# Shaping a nanobody against an SRPBCC family protein

The target is an SRPBCC family protein from Myxococcia.

Target sequence: MEITISENFQVSADSIWNLLRDFGGLLKWNSGSIESVTVDGEGLGAVRTIGLPGGAILQEKLEAFDDSGRSFSYSFTGKLLLPFENYLATMTVIPTEEESCKVRWESTFDPGPLSEAQAKETIEGVYRSGLSDLRKAAEG

Starting nanobody (VHH), numbered sequentially along the chain: QVQLQESGGGLVQPGGSLRLSCAASGDIDSFLLLGWYRQSPGKQRELVATILVALNINHVYSVKGRFTISRENAKNAWYLQMNSLKPEDTGVYYCHAVDEDRRQSWGQGTQVTVSS

Modelled complex:
């Protein structure tokens, strides 16, 4: 199944991309949901290990990176902590005006034990929460 | 296999409140997803609320801020607080969980009836 969420931001595309392009810099923008990040490797195939409240560990692998296109893709690796399978997500920053942009967060995955309706509501909720964090970090 | 048991259903007047509880036989800290569904007569079972356990993210669907989901890890329990109840909230409410092996578990359901 496929999910796409887009939100408009009142800052330049470069301002947003500088936060997102640093694969290991997740705490700069998504700090409301995570406690720590470490990265193993550089460039494609790098794995970020995310420490969550309560001690859970989430691992994400960098699958694609396009700096000029302001886009990157990631998958889950290691122990599964979310109910989805074959998860591949892409974040893209699209300039709209000099001091505005659109951030698109999209994914493909198998909903596993969830219905498509349940999976859609769940993933859209996660993306909206993450974009709310990104807005706080980018717009102050 | 994780077993789930709901409690807290019943008859309530419009505008009233109920708190549903779900007790689990397993450690909910290790689960992927905790949830509540409801089913009204003649309708399909619908998702009401979820907790993404690893991310500690709560989401409530379709009830415009009247319902809240929460959990108590120490009690292996999660809750649905239902406020400002309306007749359309009448139905059987099921707790739901997805464990770390992606196995789904369902409670037997508890009846909620909102009637004057």
């Amino acid at each position: 199944m496929e999910i796409t969420i887009s939100e408009n931001f009142q800052v330049s595309a470069d301002s947003i991309w500088n936060l997102l392009r640093d694969f290991g810099g997740l705490l700069k923008w998504n700090s409301g949901s995570i406690e720590s990040v470490t990265v193993d490797g550089e460039g494609l195939g790098a794995v970020r290990t995310i420490g969550l409240p309560g001690g859970a560990i989430l691992q994400e692998k960098l699958e694609a990176f396009d700096d000029s296109g302001r886009s990157f893709s990631y998958s889950f690796t290691g122990k599964l902590l979310l109910p989805f399978e074959n998860y591949l997500a892409t974040m893209t920053v699209i300039p709209t005006e000099e001091e505005s942009c659109k951030v698109r967060w999209e994914s493909t995955f198998d909903p596993g034990p969830l219905s498509e309706a349940q999976a859609k509501e769940t993933i859209e909720g996660v993306y909206r929460s993450g974009l709310s964090d990104l807005r706080k970090a980018a717009e102050g | 296999q994780v077993q789930l048991q709901e409690s807290g259903g019943g008859l309530v007047q419009p505008g009233g409140s109920l708190r549903l509880s779900c007790a689990a036989s397993g450690d909910i800290d290790s689960f992927l997803l905790l949830g509540w569904y409801r089913q009204s007569p003649g309708k399909q079972r619908e998702l009401v609320a979820t907790i993404l356990v690893a991310l500690n993210i709560n989401h409530v669907y379709s009830v415009k801020g009247r319902f809240t989901i929460s959990r108590e890890n120490a009690k292996n329990a999660w809750y649905l607080q239902m406020n400002s109840l309306k007749p359309e909230d009448t139905g059987v409410y099921y707790c739901h969980a997805v464990d770390e092996d992606r196995r789904q578990s369902w409670g037997q359901g508890t009846q909620v009836t909102v009637s004057s």

Every structure and binding outcome here is a computed prediction, not a measurement.

## The CDR3 loop

What does R102K, which swaps one positive side chain for another in the binder's CDR3, do to the starting design?

Result: Predicted binding is essentially unchanged. Neither version settles into a reliable pose, so there are no contacts to compare. The starting design remains the parent, the best design so far and the base for the next round.

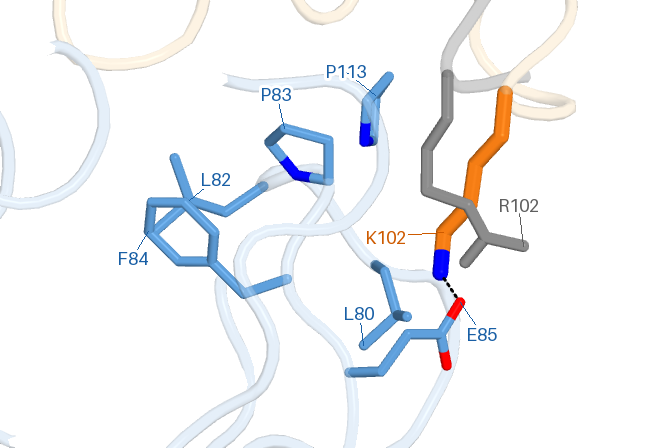
R102K, with the old side chain in gray, the new one in orange, and target residues including Leu80, Pro83 and Glu85 in blue. The close-ups each come from a single predicted structure, whose polar contacts are dashed; only those that persist from model to model count as bonds in the text.

What about an aromatic ring there, R102W, together with V53P and I57F in CDR2?

Result: The modelled interface improves, and this design becomes the parent. A defined pose emerges, with binder Trp102 against the target's Pro83, Phe84, Glu85 and Pro113, and binder Phe57 on Gly125 and Val126 of a target helix. Glycine has no side chain, which plausibly leaves room for a flat ring to lie close. Binder Pro53 makes no consistent contact, but all three changes arrive together, so none can claim the gain alone.

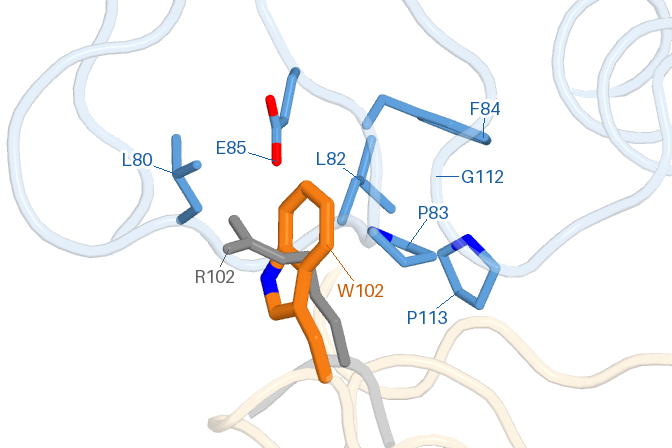
R102W beside target Leu80, Leu82, Pro83, Phe84, Glu85 and Pro113.

## CDR1 and CDR2 along the target helix

How does CDR2 respond to gaining a ring at one position and losing one at another, with L55Y and F57V?

Result: The pair is predicted to weaken binding and is dropped. In the parent, Leu55 touches target Leu82 and Val126 while Phe57 covers the helix; the variant cannot be placed reliably. Valine may cover too little, or tyrosine may fit poorly where leucine sat.

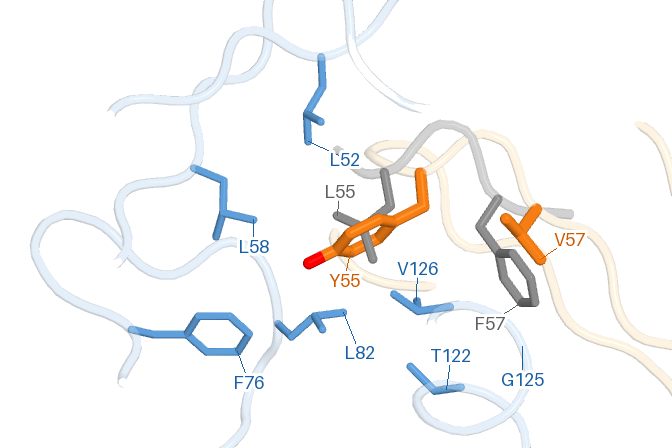
L55Y and F57V near target Leu82, Thr122, Gly125 and Val126.

What happens when two CDR2 side chains grow, through L52F and A54I?

Result: The modelled interface improves, and both changes carry forward. Binder Leu52 touched target Leu82 and Thr122, whereas Phe52 lies along the helix at Gln118, Glu121 and Thr122. Binder Ile54 keeps alanine's contact with target Leu81 and offers it more nonpolar surface.

Elsewhere, the binder's Trp102 gains target Leu82, its Leu32 and Leu55 lose target Leu81 and Leu82 respectively, and its Tyr61 loses a hydrogen bond to target Thr122. The new packing apparently outweighs those losses.

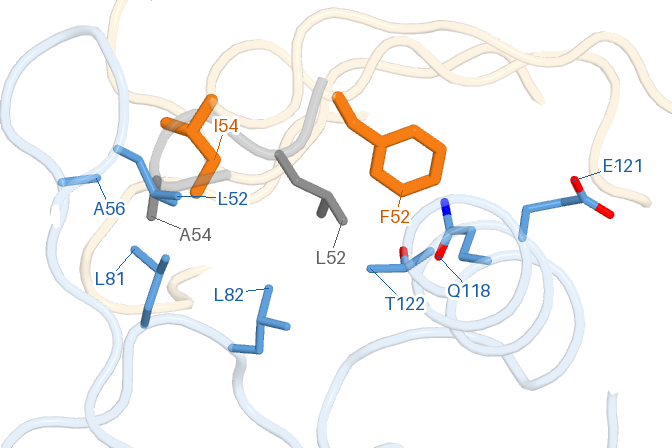
L52F and A54I with target Leu81, Leu82, Gln118, Glu121 and Thr122.

Does a single nonpolar swap in CDR1, L33M, make a difference?

Result: The modelled interface deteriorates sharply, so the parent keeps Leu33. That leucine rests against target Leu114 and Gln118, and with methionine no dependable pose remains. A longer, more flexible chain may fit badly in this particular parent.

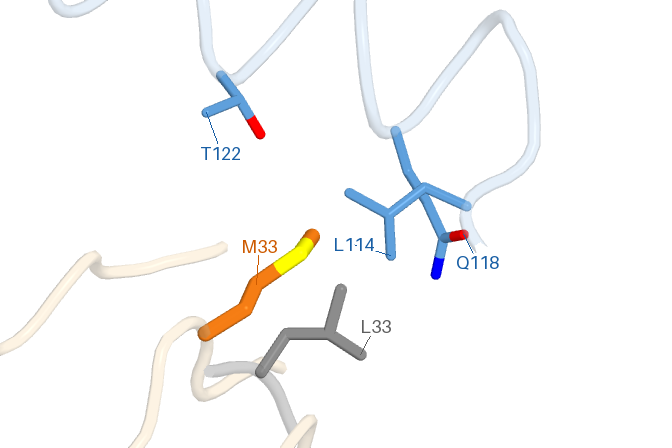
L33M next to target Leu114, Gln118 and Thr122.

What if CDR1 takes a charge, L32K, while CDR2 moves a ring through L55F and F57L?

Result: Binding is predicted to weaken greatly, and the parent stands. Its Leu32 sits against target Pro83 and Leu114, its Leu55 only grazes the helix, and its Phe57 meets target Glu121 and Gly125. The variant has no clear pose. A lysine among nonpolar neighbours is one plausible cause, and the missing ring at 57 is another.

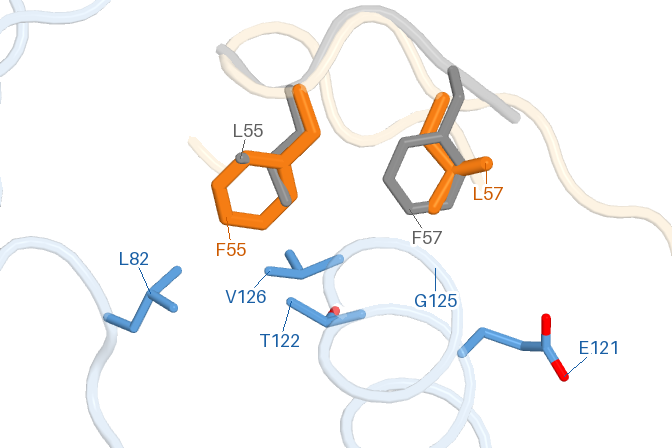
L55F and F57L, overlaid on the parent's pose, with target Leu82, Glu121, Gly125 and Val126.

And if the ring goes to position 54, with I54F and F57M?

Result: The modelled interface deteriorates, and neither change is kept. Binder Phe54 touches target Leu81 just as isoleucine did, while Met57 keeps target Gly125 but loses Glu121. Binder Leu55 now rests on target Val126, which seems too little to compensate.

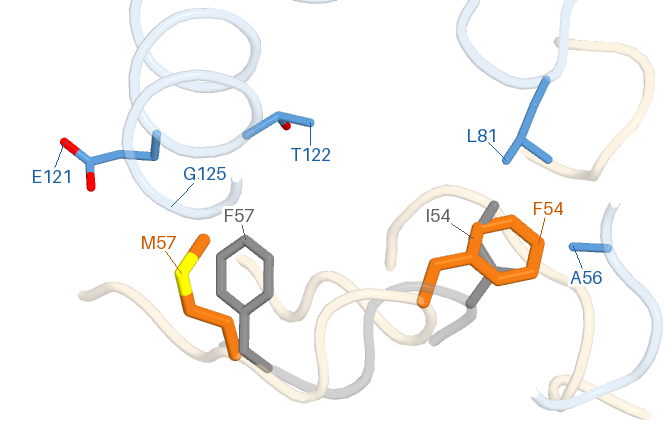
I54F and F57M with target Ala56, Leu81, Glu121 and Gly125.

What does trimming a CDR1 side chain to a methyl group, L33A, do?

Result: This change alone is predicted to strengthen binding, giving a new parent. Binder Ala33 gives up target Leu114 and only brushes Gln118, while binder Thr50 gains a hydrogen bond to that glutamine. Removing bulk may give the target's amide room to find a polar partner.

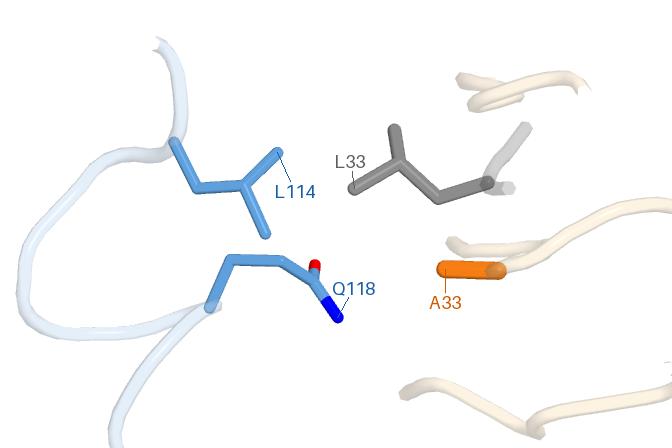
L33A beside target Leu114 and Gln118.

## The helix face and the target's leucine-rich loop

How does the parent take F52W and N56L in CDR2, combined with W102I in CDR3?

Result: The modelled interface deteriorates severely, and the changes are discarded. In the parent, Trp102 spans the target loop from Leu80 to Pro83 and hydrogen bonds to the Leu81 backbone. Binder Phe52 meets target Glu121 and Thr122, and binder Asn56 meets target Pro53. The variant has no trustworthy pose. Isoleucine lacks both tryptophan's broad face and its ring NH, a plausible explanation, though the other changes may contribute.

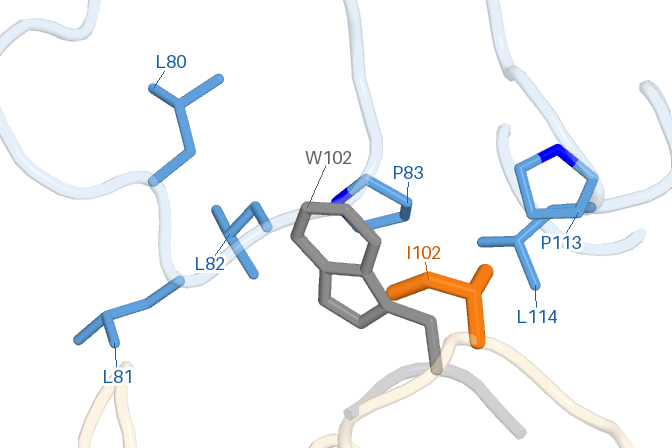
W102I with target Leu80 through Pro83, Pro113 and Leu114.

What comes of replacing two rings with branched chains, F57L and, in CDR3, H96I?

Result: Predicted binding weakens greatly, leaving the parent in place. Its Phe57 lies across target Gly125, Val126 and Ser129, and its His96 just reaches target Gln118. The pose becomes uncertain, perhaps because leucine covers the helix less well or because isoleucine offers the glutamine no polar partner.

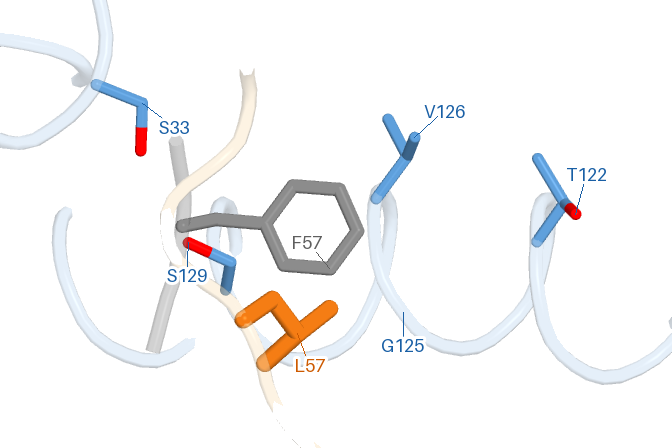
F57L, overlaid on the parent's pose, with target Gly125, Val126 and Ser129.

What if two positions return to their starting residues, through F57I and W102R?

Result: The modelled interface deteriorates markedly, so the reversal is not kept. Binder Ile57 only skims target Val126. Binder Arg102 keeps target Leu80 and forms a salt bridge with Glu85, but loses tryptophan's other loop contacts. The pose shifts, and binder Phe52 leaves target Glu121 while picking up Leu82 and Leu114. A new charge pair apparently cannot repay the lost packing.

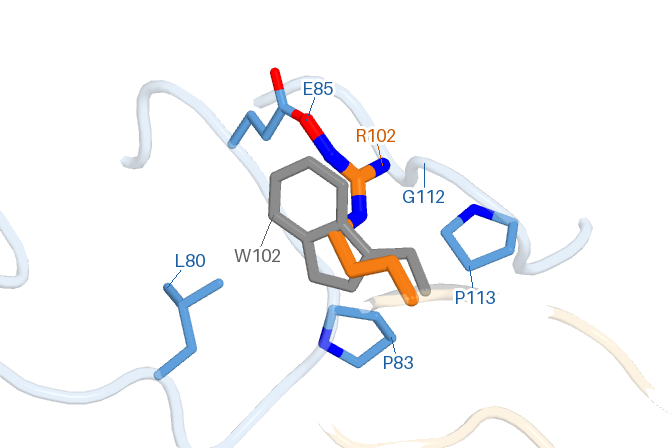
W102R, with the parent overlaid on the new pose, near target Leu80, Pro83 and Glu85.

## Around the target's Gln118 and Glu121

How does methionine fare at position 33 when A33M comes with N56G and N58K in CDR2?

Result: Together they are predicted to strengthen binding, and all three enter the parent. Binder Met33 rests against target Gln118, which alanine hardly reached. Binder Gly56 gives up asparagine's contact with target Pro53 and lightly touches target Ser33, while binder position 58 still has no steady partner. The binder gains hydrogen bonds from its Leu55 backbone to target Ser33 and from its Gln104 to target Gln118, though its Thr50 bond is among the contacts lost.

Methionine at 33 was very costly in an earlier round, so its effect seems to depend on the rest of the binder. The contacts do not establish why.

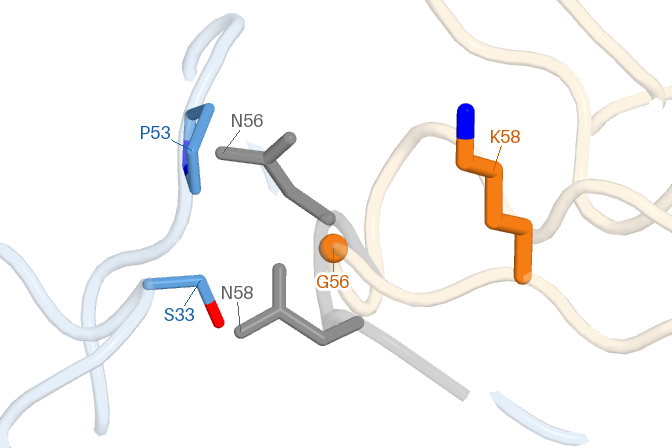
N56G and N58K with target Ser33 and Pro53.

What follows from enlarging side chains in CDR1 and CDR3, L32Y and V98L, while shrinking one in CDR2, F57A?

Result: The modelled interface deteriorates badly, and the parent is retained. Its Leu32 and Val98 touch target Leu82 and Leu114 respectively, and its Phe57 covers target Gly125 and Val126. No convincing pose survives. The larger residues may crowd the target loops, while alanine probably leaves the helix patch bare.

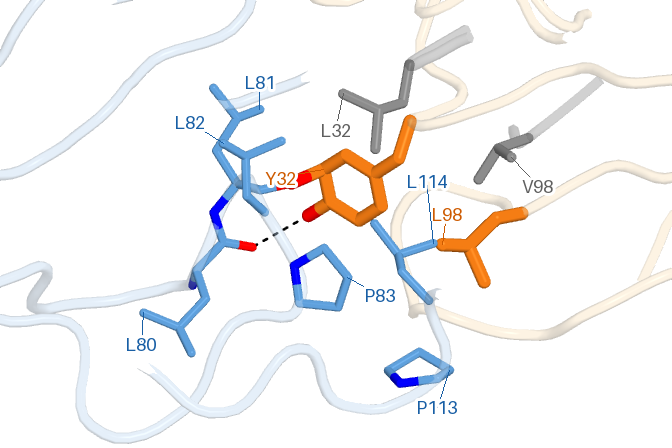
L32Y and V98L near target Leu80 through Pro83, Pro113 and Leu114.

Suppose CDR2 loses two rings, through F52N and F57L, and CDR3 takes H96F?

Result: This set is predicted to weaken binding substantially and is set aside. The parent's Phe52 and Phe57 both lie on the target helix, and its His96 hydrogen bonds to target Gln118. Phenylalanine's side chain cannot make that bond, which, along with reduced helix coverage, may explain why the variant lacks a reliable pose.

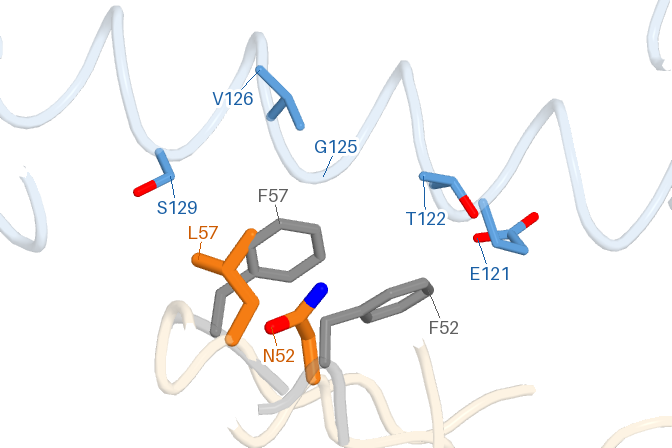
F52N and F57L, overlaid on the parent's pose, with target Glu121, Thr122, Gly125 and Val126.

What is the effect of three changes within CDR2, L55Y, F57L and H59R?

Result: The modelled interface again deteriorates steeply, and the parent stays. Its Leu55 bonds through the backbone to target Ser33, its Phe57 sits on the helix, and its His59 grazes target Glu121. Arginine could in principle pair with that glutamate, but no clear pose forms. Tyrosine at 55 and leucine at 57 have both appeared in earlier setbacks, and this round cannot separate their effects.

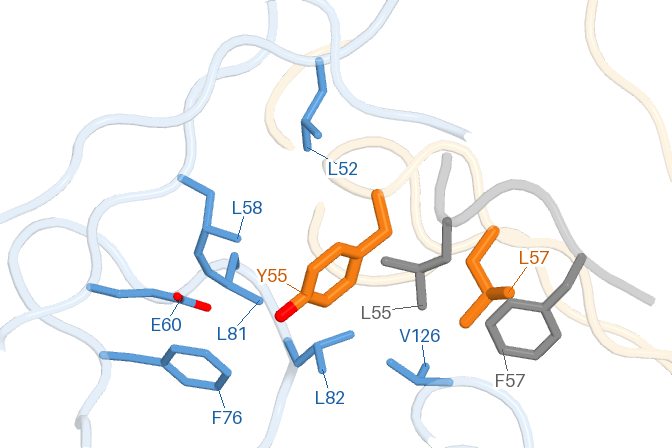
L55Y and F57L with target Leu52, Leu81, Leu82 and Val126.

How do F57I and W102R behave in the current parent?

Result: As before, they are predicted to weaken binding greatly and are dropped. Binder Ile57 scarcely reaches target Val126, and Arg102 trades most of tryptophan's loop contacts for the salt bridge with target Glu85. In the shifted pose, binder Leu32 gains contacts on that loop, but binder Met33 and Tyr37 lose their hold on target Gln118.

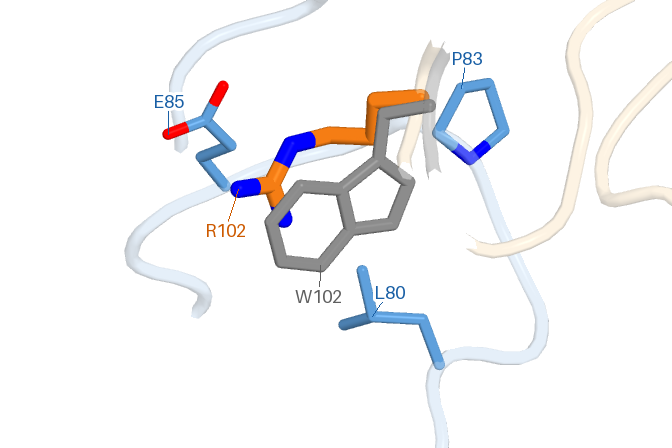
W102R, with the parent overlaid on the new pose, beside target Leu80, Pro83 and Glu85.

What do polar side chains do at three positions, with F52H, G56H and H96N?

Result: The modelled interface improves, making this the new parent. Binder His52 keeps phenylalanine's contacts with target Glu121 and Thr122 and adds a hydrogen bond to the glutamate. Binder His56 lies against target Pro53 and bonds to its backbone, while Asn96 preserves the hydrogen bond to target Gln118.

Binder Thr50 also bonds to target Glu121, binder Leu55 trades its bond to target Ser33 for contact with Leu82, and binder Ile54 loses target Ala56. Histidine may suit these partly polar sites because it combines a flat ring with hydrogen bonding, although no change is tested alone.

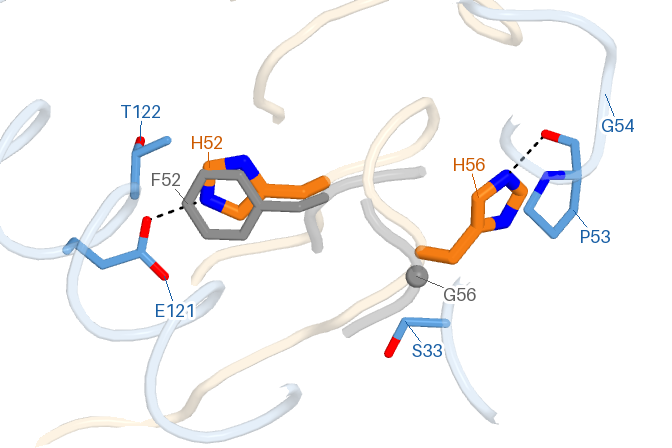
F52H and G56H with target Pro53, Gly54, Glu121 and Thr122.

What happens when CDR2 sheds nonpolar bulk through I54T, L55A and F57G?

Result: Binding is predicted to weaken sharply, and the parent is kept. Its Ile54 and Leu55 meet target Leu81 and Leu82 respectively, and its Phe57 covers target Thr122, Gly125 and Val126. The variant has no dependable pose, probably because so much packing surface disappears at once; glycine may also loosen the loop.

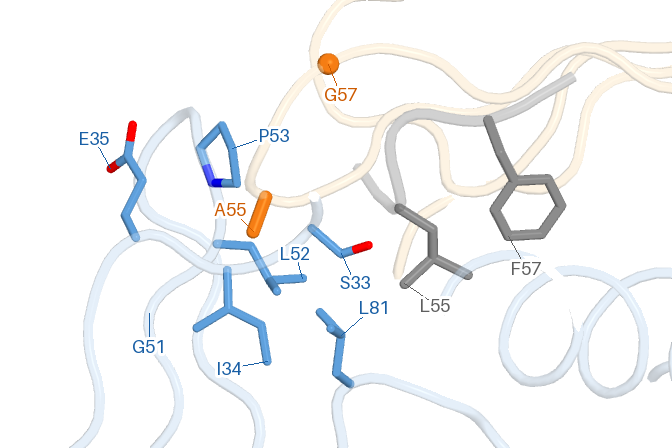
L55A and F57G, overlaid on the parent's pose, near target Ser33, Leu52, Pro53 and Leu81.

## The whole interface

The best design comes from the round that introduces F52H, G56H and H96N. Relative to the start, it carries L33M, L52H, V53P, A54I, N56H, I57F, N58K, H96N and R102W. Its modelled interface is far better, and its pose is predicted with confidence.

Final sequence: QVQLQESGGGLVQPGGSLRLSCAASGDIDSFLMLGWYRQSPGKQRELVATIHPILHFKHVYSVKGRFTISRENAKNAWYLQMNSLKPEDTGVYYCNAVDEDWRQSWGQGTQVTVSS

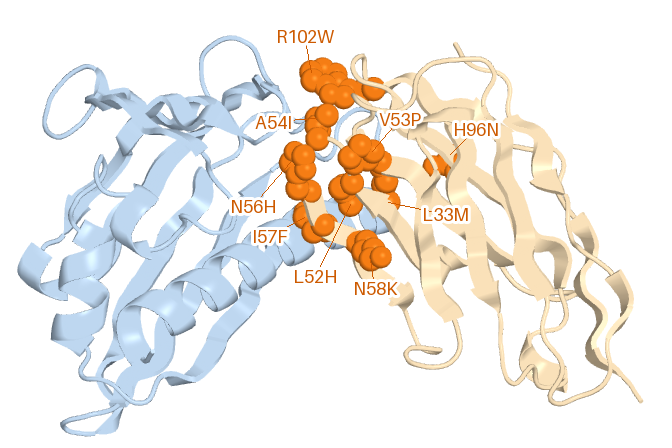
The final complex, with the target in pale blue, the binder in pale orange, and side chains that differ from the start as orange spheres.

The predictions favor two aromatic anchors on the binder: Trp102 across the target's Leu80 to Pro83 loop, and Phe57 on the target helix around Gly125 and Val126. Every round that replaces either one fares worse, though always with other changes present. Nonpolar binder residues support them, with Leu32, Ile54 and Leu55 on target Leu81 and Leu82, and Val98 on target Leu114.

At the polar part of the helix, the predictions favor hydrogen-bonding partners: binder Thr50 and His52 for target Glu121, and binder Tyr37, Asn96 and Gln104 for target Gln118. Binder His56 adds a bond to the backbone of target Pro53. Binder position 33 appears to depend on context and is worth retesting whenever the design around it changes.

The predictions argue against smaller or non-aromatic replacements for the anchors, against stripping nonpolar bulk from CDR2, and against trading broad packing for a salt bridge to target Glu85.